# Shaping a nanobody against ribosomal protein mL53

The target is large ribosomal subunit protein mL53 from Dothideomycetes.

Target sequence: MLTKYITTVTTSFSPFNPRSGKTARTFLAMLPPNARADGMTIDVKLLPRAQMNLPATLGLKFKDGKELKLDLEKLKIREIQNEVDRHSRTLKRKEDLTGN

Starting nanobody, numbered sequentially: EVQLVESGGRLVRTGGSLRLSCAASGDTFIIPLMGWFRQAPGKEREVVAEILILNGVSLHADFVKGRFTISRDNAKNTVYLQMNSLKPEDTAVYYCAARVNTGRAGSYEHWGQGTQVTVSS

All structures and outcomes here come from computed predictions, and none is measured.

## CDR2 and the target helix

Is N55→V expected to raise or lower affinity? The binder's N55 hydrogen-bonds to the backbone of target L28, A29 and L31, and rests against A29 and P33.

Prediction: Lower. The candidate has no reliable pose, probably because valine's side chain cannot make those hydrogen bonds.

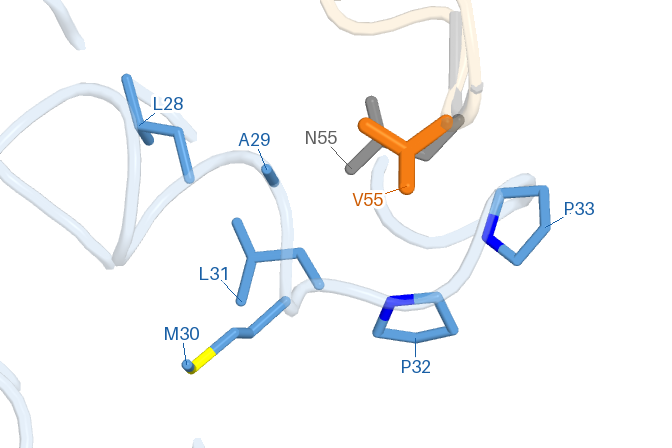
N55→V overlaid on the parent's pose, with the old side chain gray, the new one orange and target L28 through P33 blue. Throughout, dashed lines are the polar contacts of just the one model drawn; some don't hold up in repeat predictions, and the text doesn't count them.

Should we worry about L52→E? The binder's L52 lies against target L28 and A29.

Prediction: Yes, binding should worsen sharply. No convincing pose emerges, and burying a charge against two nonpolar residues is likely costly.

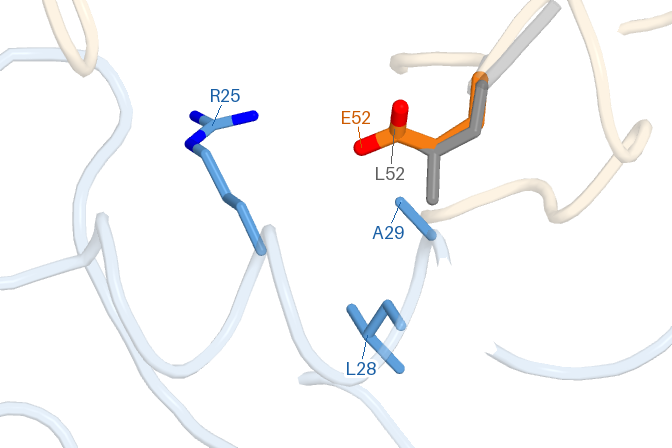
L52→E beside target R25, L28 and A29.

What is the net effect of L52→Q, replacing the same leucine over target L28 and A29?

Prediction: A large loss in binding, again without a trustworthy pose. Glutamine is neutral, so polarity itself seems unwelcome here.

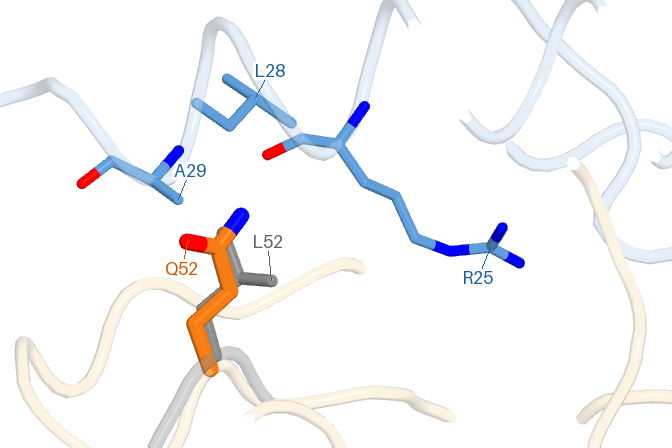
L52→Q overlaid on the parent's pose, near target R25, L28 and A29.

## Across the three CDR loops

Would G103→D improve on the parent? G103, in the binder's CDR3, makes no steady target contact.

Prediction: Yes, and this candidate becomes the parent. D103 makes no steady contact either, so contacts do not explain the gain.

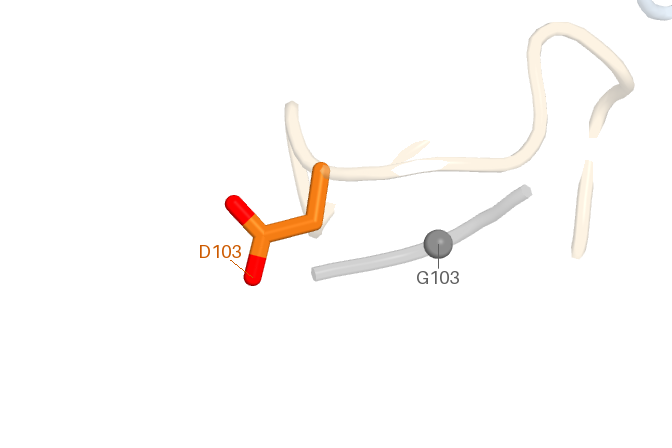
G103→D, with the earlier binder overlaid on the candidate's pose and no target residue close enough to draw.

Does N55→W improve affinity? The binder's N55 still bonds to the backbone of target L28, A29 and L31.

Prediction: No, affinity drops steeply, and the pose is uncertain. Tryptophan probably cannot reproduce the small amide's bonds at the helix end.

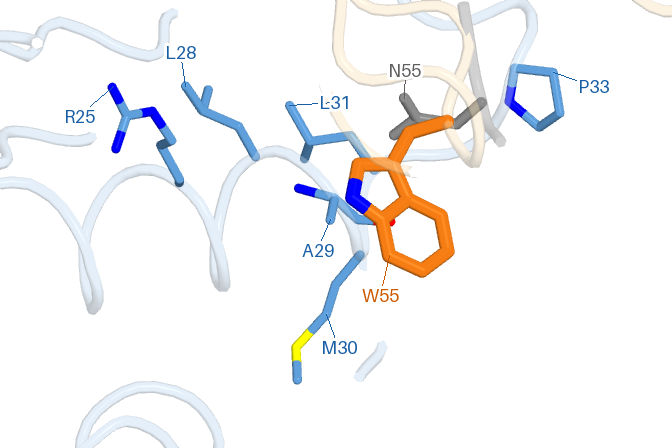
N55→W overlaid on the parent's pose, near target L28, A29, L31 and P33.

Is L33→Q expected to strengthen or weaken binding? L33, in the binder's CDR1, leans on target R25.

Prediction: Weaken it greatly, leaving no dependable pose. Leucine may suit the hydrocarbon stretch of the arginine, or help support the binder's loops.

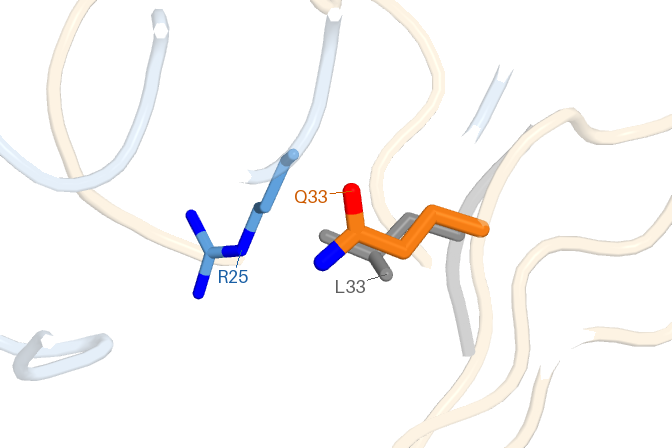
L33→Q beside target R25.

Is S58→A + R99→I cause for concern? The binder's S58 hydrogen-bonds to target R36 through both backbone and side chain, while its R99 has no steady contact.

Prediction: No, binding should improve, and both edits carry forward. A58 keeps the backbone bond, and I99 grazes target R25. Binder K65 gains a hydrogen bond to the backbone of target V44, while binder E50 leaves target L46. The serine hydroxyl seems dispensable, but neither edit can be credited alone.

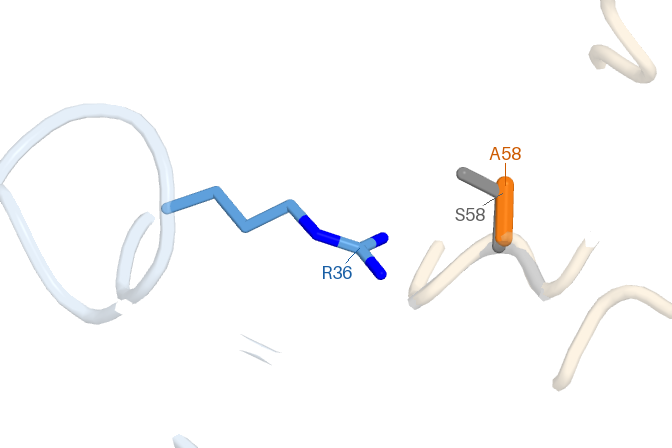
S58→A beside target R36.

What does E50→S do to binding overall? E50, in the binder's CDR2, forms a salt bridge with target R25.

Prediction: A large loss, with no reliable pose. Serine is short and uncharged, so losing the salt bridge is the likely cause.

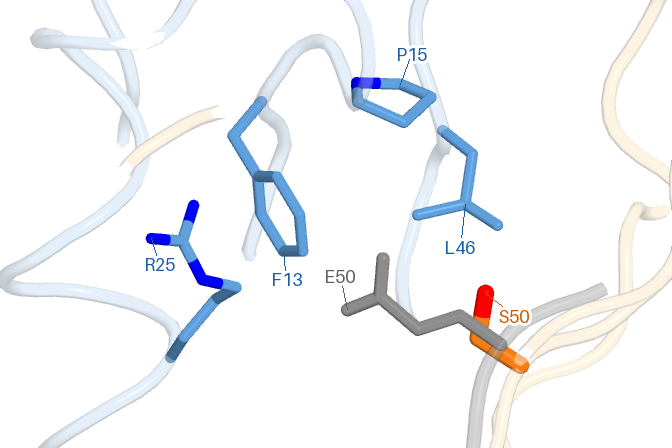
E50→S among target F13, P15, R25 and L46.

Would L52→F be a step up from the parent? The binder's L52 covers target L28 and A29.

Prediction: Yes, and it becomes the new parent. F52 keeps both contacts and adds target R25. Binder E44 gains a salt bridge to target R49, while binder G106 loses a backbone bond to target P18. A broader nonpolar surface apparently suits the patch where glutamate and glutamine fare poorly.

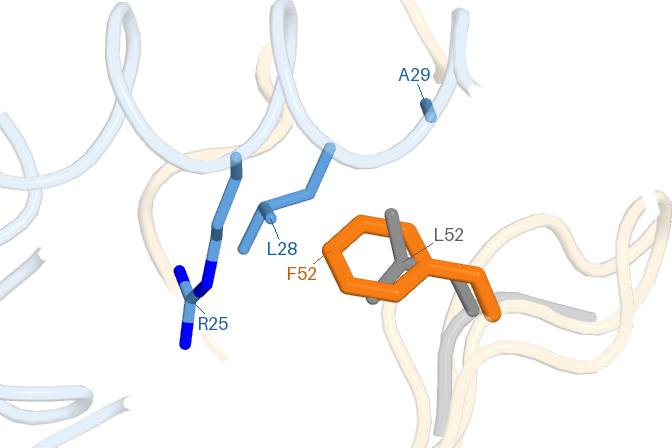
L52→F beside target R25, L28 and A29.

Can N55→F improve affinity? It replaces the binder's asparagine, which touches target A29 and bonds to the backbone there and at L28 and L31.

Prediction: No, affinity falls sharply, and no pose is convincing. Like valine and tryptophan, phenylalanine lacks the amide this spot seems to need.

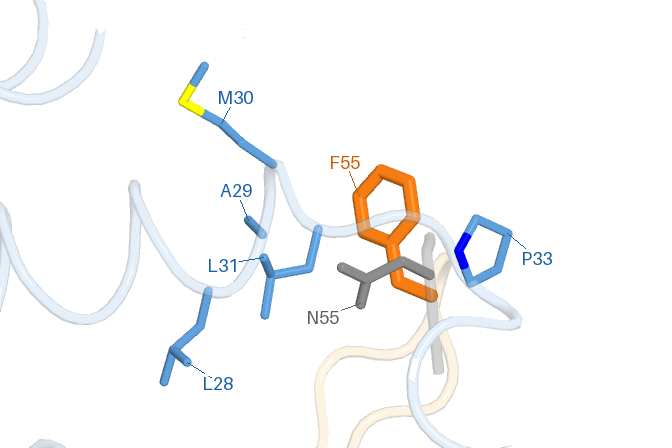
N55→F near target L28, A29, M30, L31 and P33.

## CDR3 and CDR2 along the target's loops and helices

Is G106→Q expected to enhance or reduce affinity? G106, in the binder's CDR3, hydrogen-bonds to target R25 through its backbone.

Prediction: Enhance it, so the edit is kept. Q106 retains that bond, adds a side-chain bond to R25, lies against target K22 and pairs backbones with target P18. Binder D103 gains a backbone bond to K22. These additions probably outweigh two lost contacts, binder L33 with target R25 and binder E44 with target R49.

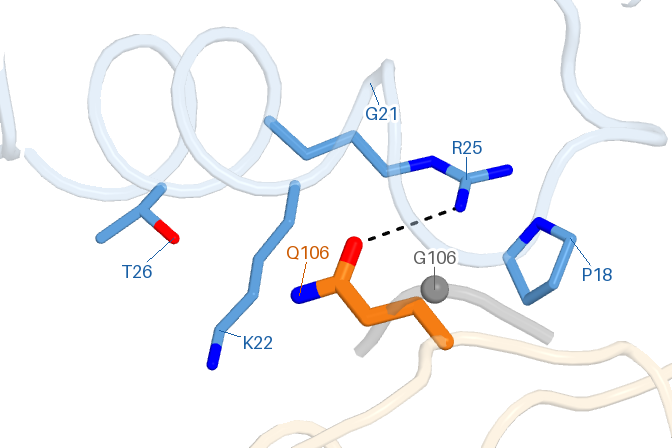
G106→Q among target P18, G21, K22, R25 and T26.

Need we worry about A58→V? The binder's A58 holds target R36 through a backbone hydrogen bond.

Prediction: Yes, binding should worsen. That bond survives, but binder Q106 loses its side-chain bond to target R25. Branched valine may shift how the binder sits, though the local contacts offer no explanation.

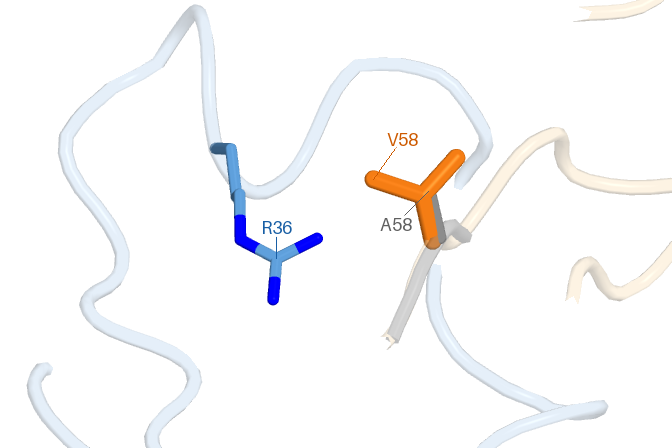
A58→V beside target R36.

What is the net effect of N55→M? The binder's N55 has its usual bonds to the target backbone and nestles against target A29 and P33.

Prediction: A large loss in binding. M55 only brushes A29 and P33, and binder L59 leaves target F13. Binder L33, F37 and E50 gain packing, which apparently cannot make up for the missing hydrogen bonds.

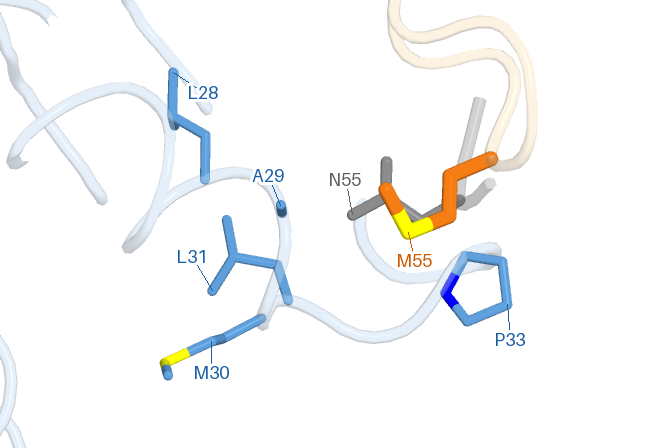
N55→M near target L28, A29, M30, L31 and P33.

Would S107→N improve on the parent? The binder's S107 just grazes target P18.

Prediction: No, it is a lateral change, and the parent stays. N107 sits more fully against P18, but that contact seems to add little.

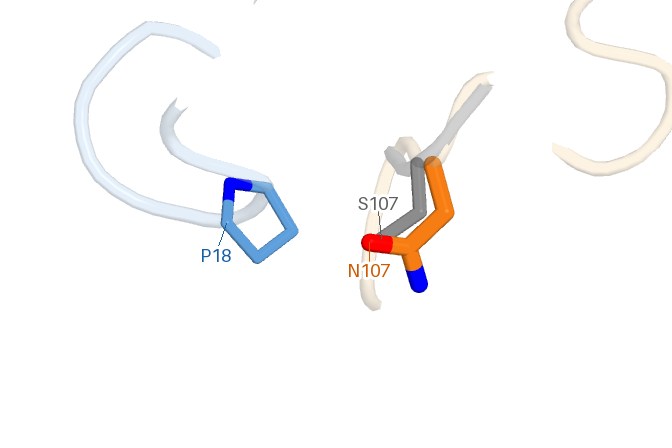
S107→N beside target P18.

Does Y108→Q improve affinity? The binder's Y108 lightly touches target P15 and R25.

Prediction: No, affinity drops. Q108 has no steady contact, binder Q106 loses its hold on target P18 and K22, and binder V47 leaves target F16. Binder L33, E44 and E50 gain contacts. The tyrosine may matter mainly by positioning CDR3.

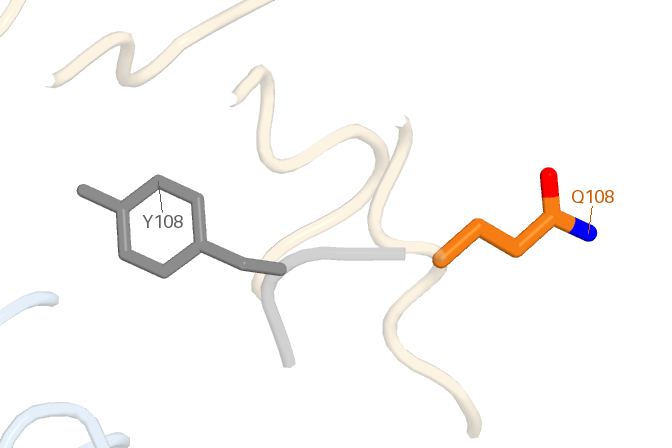
Y108→Q, with the parent overlaid on the candidate's pose and no target residue close enough to draw.

Is F52→Q + L59→H expected to raise or lower affinity? The binder's F52 covers target R25, L28 and A29, while its L59 sits among target F13, L28, V44 and L46.

Prediction: Lower it greatly, with no dependable pose. Both edits bring polar groups to largely nonpolar surfaces, the likely cause. Glutamine at 52 also fares badly alone, so the histidine's share is unknown.

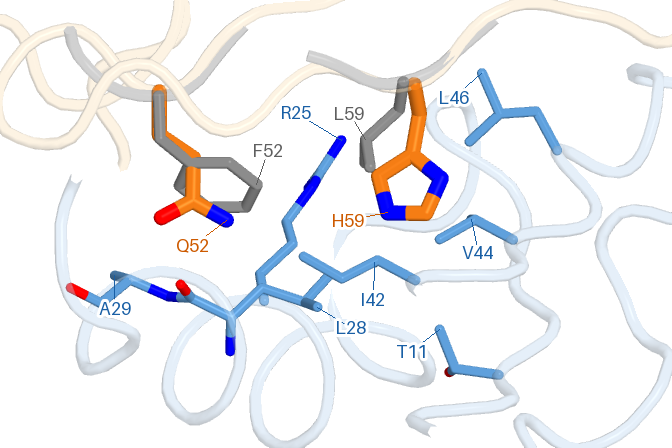
F52→Q + L59→H overlaid on the parent's pose, near target R25, L28, A29, V44 and L46.

## The whole interface

The best design carries L52→F + S58→A + R99→I + G103→D + G106→Q. It is predicted to bind far better than the start, with a confidently modelled interface.

Final sequence: EVQLVESGGRLVRTGGSLRLSCAASGDTFIIPLMGWFRQAPGKEREVVAEIFILNGVALHADFVKGRFTISRDNAKNTVYLQMNSLKPEDTAVYYCAAIVNTDRAQSYEHWGQGTQVTVSS

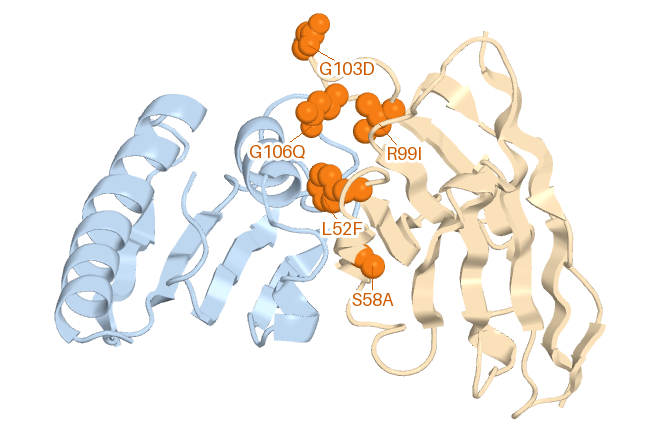
The final complex, with the target pale blue, the binder pale orange and side chains that differ from the start as orange spheres.

The predictions favor a binder anchored by CDR2. They call for asparagine at 55 to bond with the target backbone, glutamate at 50 to pair with target R25, and a nonpolar side chain at 52, preferably phenylalanine. Position 58 holds target R36 through its backbone and does better with alanine than valine. Binder L59 covers a hydrophobic patch formed largely by the target's strands, while framework F37 and V47 meet target F16, though none of these three is tested alone.

In CDR3, the predictions favor glutamine at 106, reaching target P18, K22 and R25, along with aspartate at 103 and tyrosine at 108. They disfavor polar replacements at binder positions 33 and 52, serine in place of the charge at 50, and trading the amide at 55 for a hydrophobic side chain, small or large.